A lone methionine lies among the many charged and polar residues of a helical site on small ribosomal subunit protein bS20, from an unclassified Candidatus Sumerlaeota. This site was the target for a nanobody, which was edited step by step, each candidate being compared with the running best. All structures and all changes in binding came from computation, and none from experiment.

The target sequence was: MPNKESAKKRVRQNERKNQRNRAAKSEMRTMVKATLTEAQVTAAVPTEKLQGTQSLISRLCKRGVIHKKKAARIQSRLTRNVNKVAKKEE

The starting nanobody was: QVQLQESGGGLVQAGGSLRLSCKASGITVSSDLMTWYRQAPGKERELVALIYNSFFGRTVDSVKGRFTISRDNVQNTVYLEMNNLKPEDTAVYYCNAFSADDGGDYWGQGTQVTVSS

Residues are numbered sequentially along each chain, without an antibody numbering scheme. In the starting model, the binder's CDR2 laid Y52 against target T30, M31 and A34, and L50 against target T37, E38 and V41, while its R58 formed a salt bridge with target E38. Framework residues L47 and V60 also met the target around V41. From CDR1, L33 touched target K33 and A34. In CDR3, F98 rested on target R29, T30 and K33, and the backbone of A100 hydrogen-bonded to target S26.

The first candidate, L50T/N53G, had much lower predicted affinity than the starting design. Binder L50 had lain across target T37, E38 and V41, whereas N53 had no steady contact, and the edited nanobody could not be placed with confidence. A shorter, more polar side chain at 50 was the likelier cause, although this pair could not separate the edits.

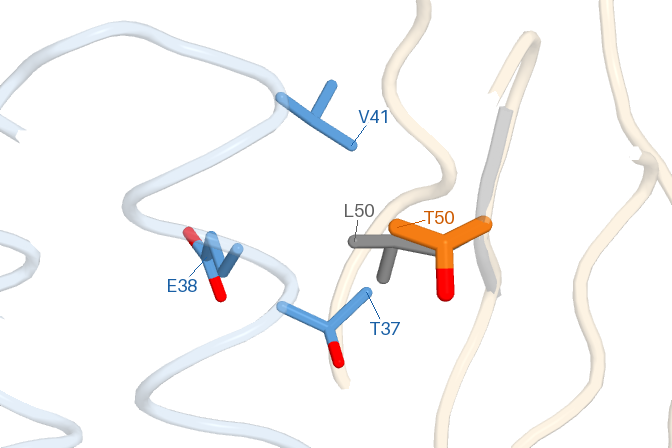
L50T laid onto the earlier pose, with the old side chain in gray, the new one in orange and target T37, E38 and V41 in blue. The close-ups each come from a single predicted structure, whose polar contacts are dashed; the text goes by what most predictions agree on, which may be fewer bonds.

With S31R/F55Y, predicted affinity was higher. Neither binder position, in CDR1 and CDR2 respectively, touched the target steadily before or after. Arginine added a positive charge and tyrosine a hydroxyl group, but the contacts did not explain the gain or assign it to either edit. This candidate became the running best.

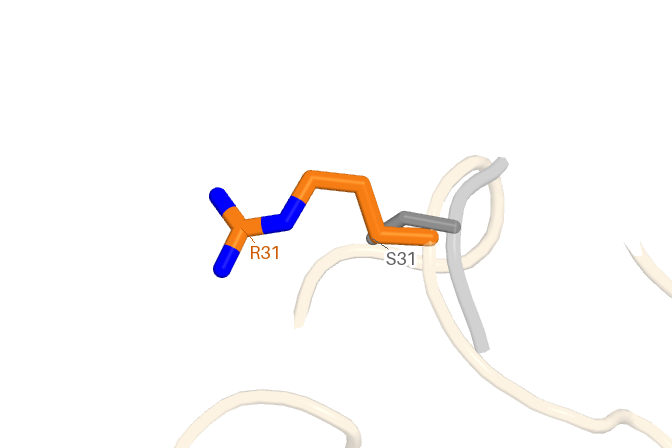
S31R, with no target residue near enough to be drawn.

Y52F/A100S was far less likely to bind, by the model. Binder Y52 had covered target T30, M31 and A34, and A100 had sat against target T30 while bonding through its backbone to S26. No reliable pose remained. Either removing the tyrosine hydroxyl or adding a hydroxyl in CDR3 might have been responsible.

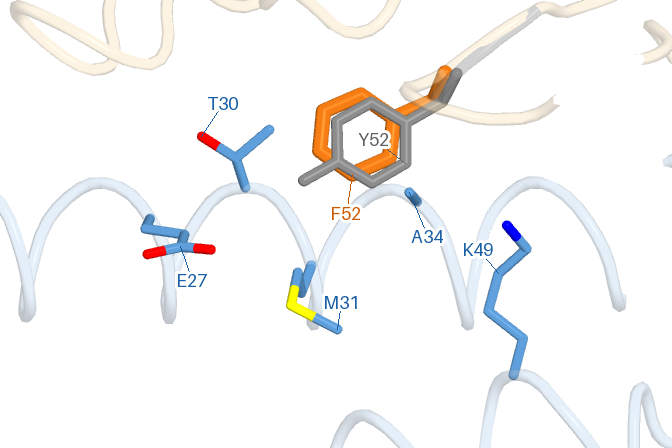
Y52F laid onto the earlier pose, with target E27, T30, M31, A34 and K49.

R58Y lowered predicted affinity sharply. The binder's arginine had lain along target E38 and T42 and paired with the charge of E38, and without it the model found no convincing arrangement. Tyrosine offers bulk and a hydrogen-bonding group but no positive charge, which suggested that the salt bridge mattered.

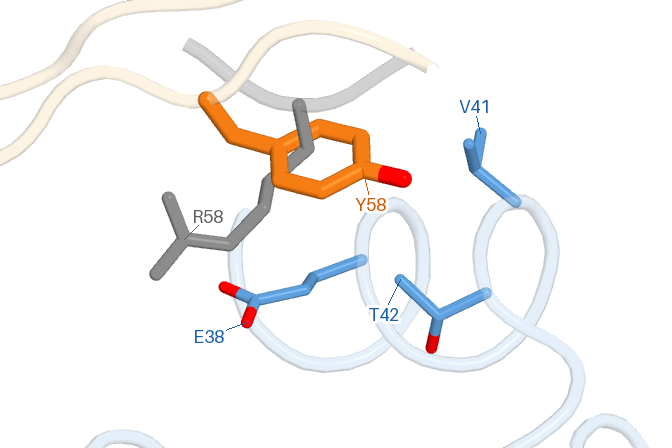
R58Y beside target E38, V41 and T42.

For L50T alone, predicted affinity was again much lower and the pose uncertain, so this edit could do the damage without N53G. Threonine branches close to the backbone and probably could not reach across target T37, E38 and V41 as the binder's leucine had. It also brought a hydroxyl to the nonpolar side chain of V41.

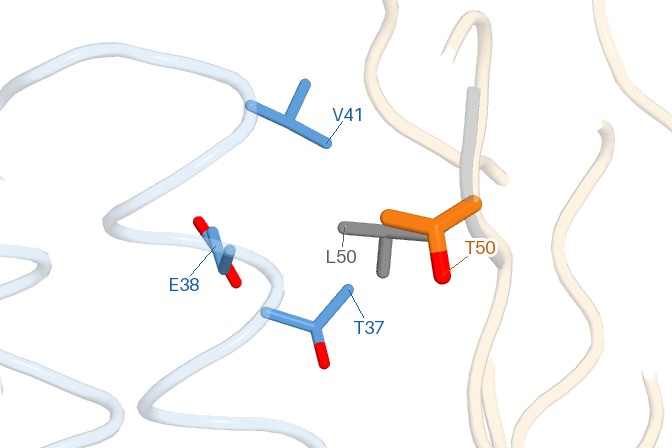
L50T superposed on the earlier pose, with target T37, E38 and V41.

The model rated Y52L much less likely to bind. The binder's tyrosine had presented a broad, flat face to target T30, M31 and A34, whereas the leucine variant gave no dependable pose. Aromatic rings often sit well against methionine, and hydrophobic character alone appeared to be an inadequate substitute here.

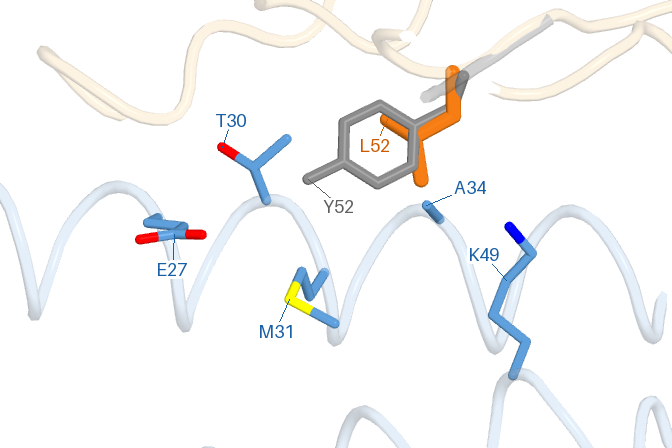
Y52L laid onto the earlier pose, with target E27, T30, M31, A34 and K49.

L33V/L50S brought a large fall in predicted affinity. Both binder leucines were shortened, one having touched target K33 and A34 and the other T37, E38 and V41, and the complex could no longer be modelled confidently. Serine at 50 resembled threonine in being small and polar and may have accounted for the result, leaving the effect of L33V unknown.

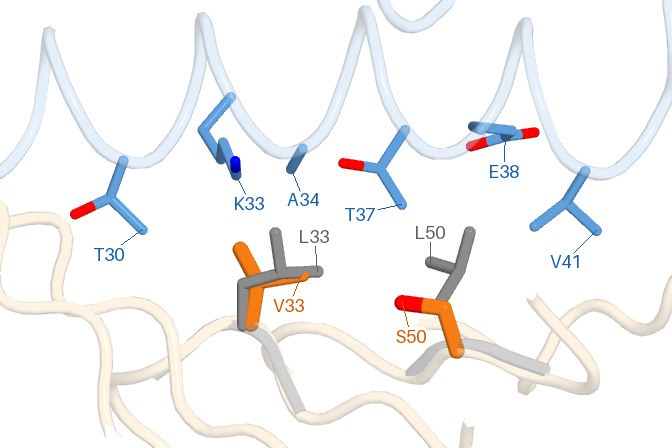
L33V/L50S laid onto the earlier pose, with target T30, K33, A34, T37, E38 and V41.

After Y52W, predicted affinity was far below that of the running best. Yet the binder's tryptophan kept the contacts with target T30, M31 and A34 and also reached K49, so lost contacts were not the explanation. Taken with the leucine result, this suggested a need for the particular shape of tyrosine, or perhaps its hydroxyl, which a larger ring system could not supply.

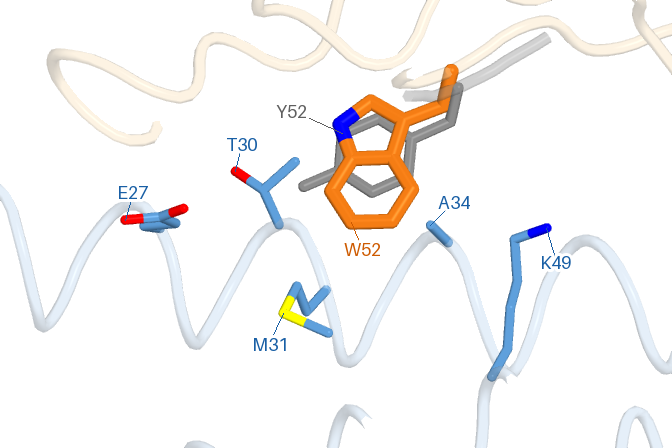
Y52W among target E27, T30, M31, A34 and K49.

R58L/F98E was, by the model, far less likely to bind. It removed the binder's charged partner for target E38 and replaced the ring lying on target T30 and K33 with a carboxylate. No trustworthy pose emerged. The result agreed with R58Y, although the two edits could not be weighed separately.

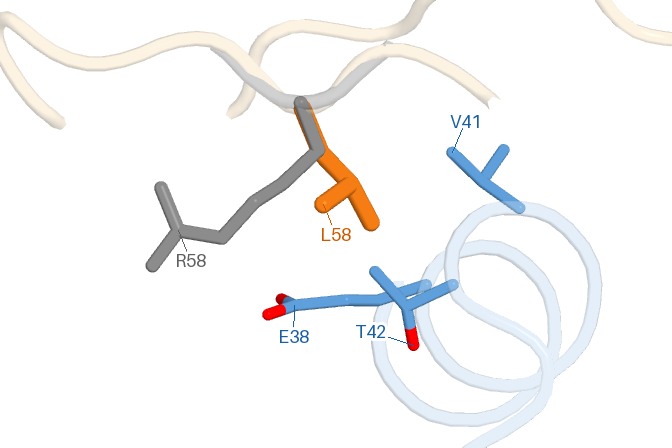
R58L laid onto the earlier pose, with target E38, V41 and T42.

Predicted affinity was much lower with L50R, and the nanobody adopted a different pose. In place of leucine's contacts with target T37, E38 and V41, the arginine hydrogen-bonded to target Q40 and to the backbone of V85 and K87, and leaned on V85. Although E38 offered an opposite charge, the original interface seemingly could not accommodate so long and polar a residue at 50.

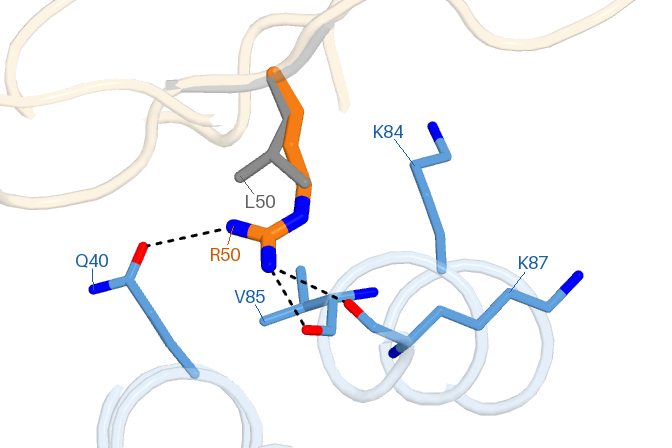
L50R with target Q40, K84, V85 and K87, the old binder laid onto the new pose.

L50F/S99T gave lower predicted affinity. Phenylalanine preserved the contacts with target T37, E38 and V41, but threonine at binder position 99 lost the serine's glancing touch on target S26 and T30. Elsewhere, binder L47 left target T37 and binder A100 no longer rested against T30. Added bulk at either position may have shifted the fit, though the milder loss suggested that position 50 tolerated a nonpolar ring better than a polar side chain.

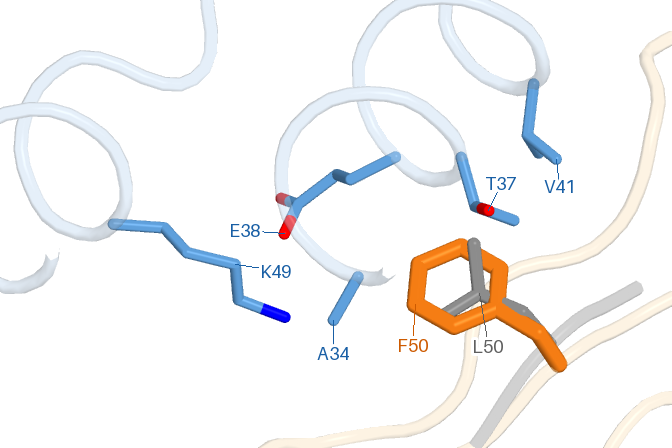
L50F beside target A34, T37, E38, V41 and K49.

F56P made the nanobody more likely to bind, by the model. Neither phenylalanine nor proline at this CDR2 position had a steady target contact, but the neighbouring binder residue Y55 now settled against target E48 and K49. Proline restricts the backbone and may have held the loop in a shape that presented this tyrosine. The edit was carried into the running best, alongside S31R/F55Y.

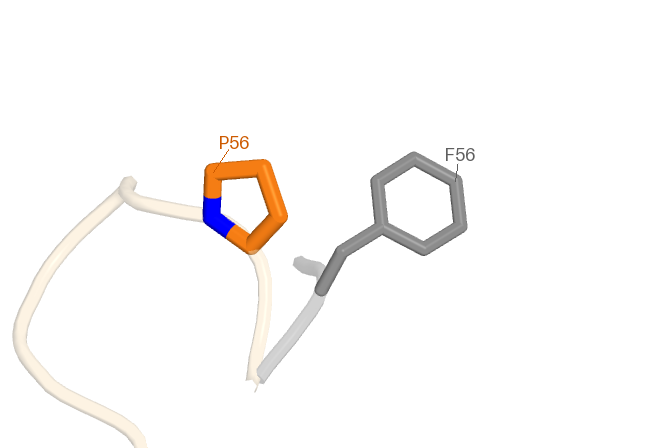
F56P, with the old binder laid onto the new pose and no target residue close enough to draw.

On this background, L50T/N53G once more had far lower predicted affinity and no well-defined pose. The new contacts of binder Y55 apparently could not make up for disturbing L50 where it met target T37, E38 and V41.

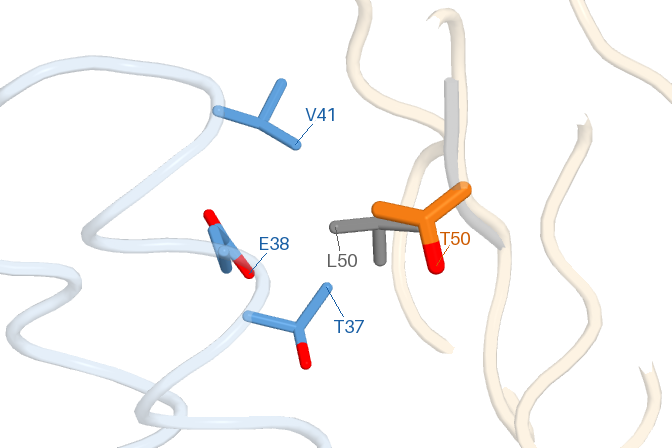
L50T from the paired edit, laid onto the earlier pose with target T37, E38 and V41.

Y55T reduced predicted affinity greatly. The binder's tyrosine had reached target E48 and K49, whereas threonine made no lasting contact. Both residues carry a hydroxyl, so the ring's reach and its surface, well suited to lying along the carbon chains of glutamate and lysine, were probably what was missed.

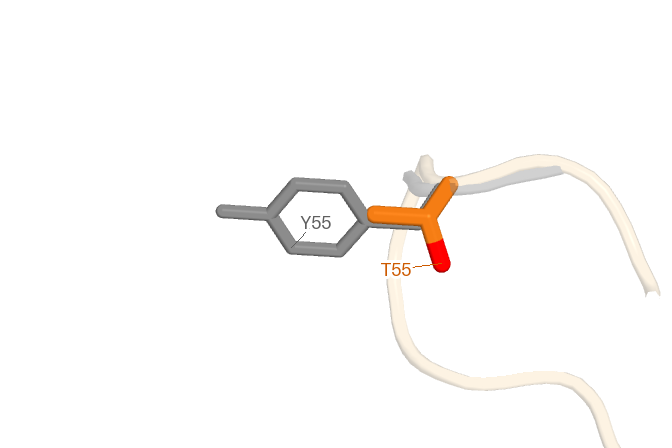
Y55T, with the old binder laid onto the new pose and no target residue within drawing range.

Tried singly on the proline-containing design, L50T was much less likely to bind, by the model. As before, giving up the leucine's contacts with target T37, E38 and V41 left the placement unresolved. The apparent need for a substantial nonpolar side chain at binder position 50 thus held on both loop backgrounds.

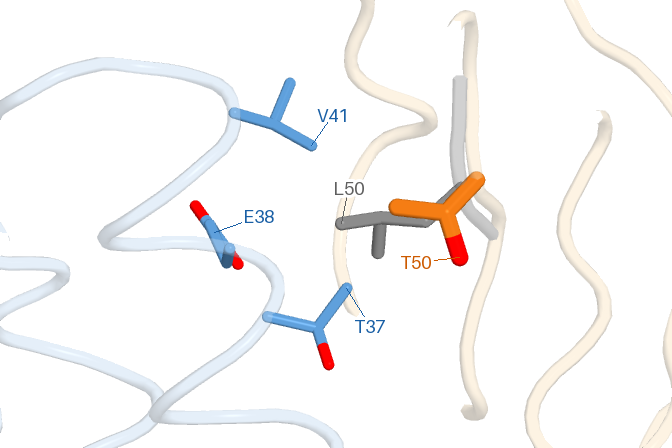
The single edit L50T laid onto the earlier pose, with target T37, E38 and V41.

N53G left predicted affinity essentially unchanged, and it was not kept. Neither asparagine nor glycine at this CDR2 position engaged the target steadily. With both edits now tested alone, the losses seen for L50T/N53G could reasonably be attributed to L50T.

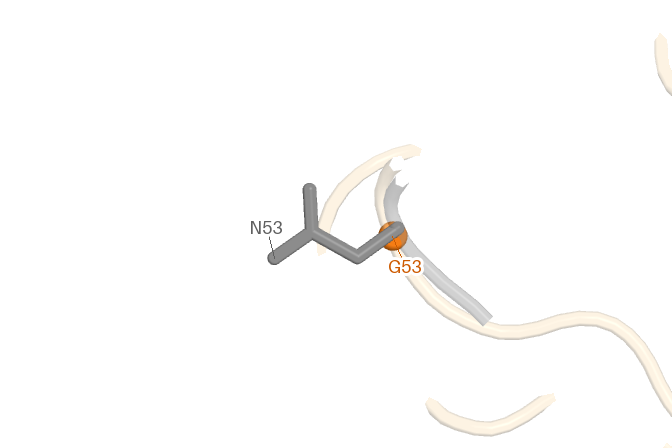
N53G, with no target residue close enough to be shown.

Predicted affinity rose with D102N. The binder's aspartate had only grazed target S26, and the asparagine made no steady contact, but the adjacent part of CDR3 rearranged. Binder A100 now lay against target S26 instead of T30 and moved its backbone hydrogen bond from S26 to T30, while binder D101 gained a hydrogen bond to S26. Removing one of two adjacent negative charges may have let the loop settle more favourably. This candidate became the running best.

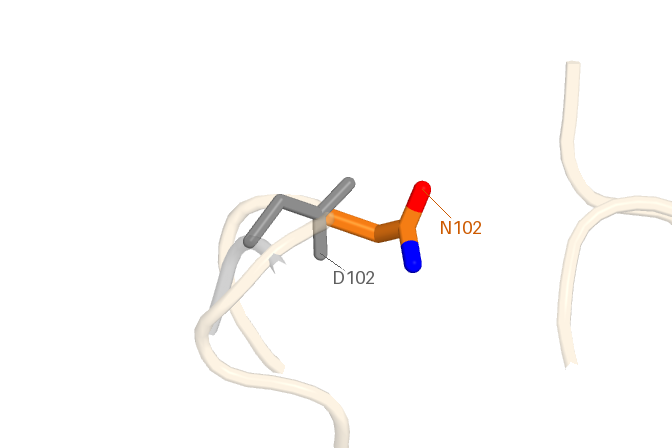
D102N, with the old binder laid onto the new pose and no target residue near enough to appear.

F98D/D101N had lower predicted affinity and was not carried forward. Aspartate at binder position 98 formed a salt bridge with target K33 but lost the phenylalanine's contact with T30. Binder N101 merely brushed target S26, to which D101 had hydrogen-bonded, and the backbone bond of binder A100 returned from T30 to S26. The new charge pair evidently did not offset the other changes, though neither edit could be blamed alone.

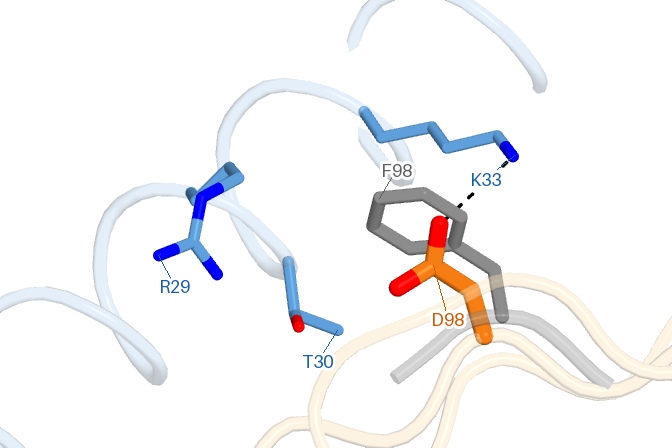
F98D beside target R29, T30 and K33.

The best design overall carried S31R/F55Y/F56P/D102N. Its predicted affinity was much higher than that of the starting nanobody, and its interface was modelled with moderate confidence. Of the edited binder residues, only Y55 steadily touched the target, at M31, E48 and K49.

Its sequence was: QVQLQESGGGLVQAGGSLRLSCKASGITVSRDLMTWYRQAPGKERELVALIYNSYPGRTVDSVKGRFTISRDNVQNTVYLEMNNLKPEDTAVYYCNAFSADNGGDYWGQGTQVTVSS

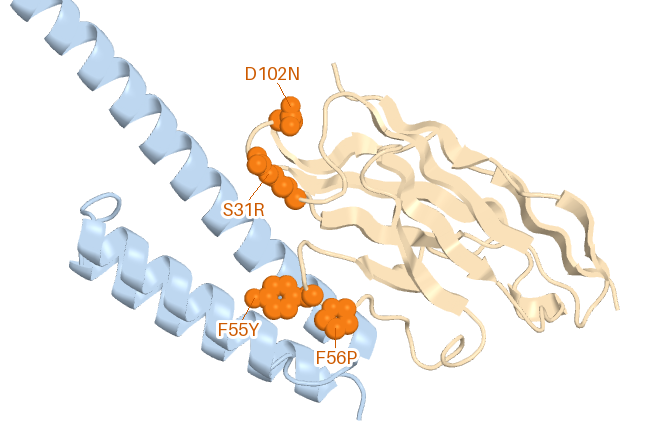
The whole final complex, with the target in pale blue, the binder in pale orange and the side chains that differ from the start as orange spheres.

For this target, the predictions favoured an interface carried by CDR2: leucine at binder position 50 across target T37, E38 and V41, tyrosine at 52 over T30, M31 and A34, tyrosine at 55 reaching E48 and K49, and arginine at 58 paired with E38. Proline at 56 and asparagine at 102 appeared to help indirectly, by positioning their neighbours. With less direct evidence, the predictions supported keeping binder L33 and F98 against target K33, and A100 and D101 bonded to target T30 and S26. They argued against small polar or charged residues at 50, leucine or tryptophan at 52, a short side chain at 55 and loss of the positive charge at 58.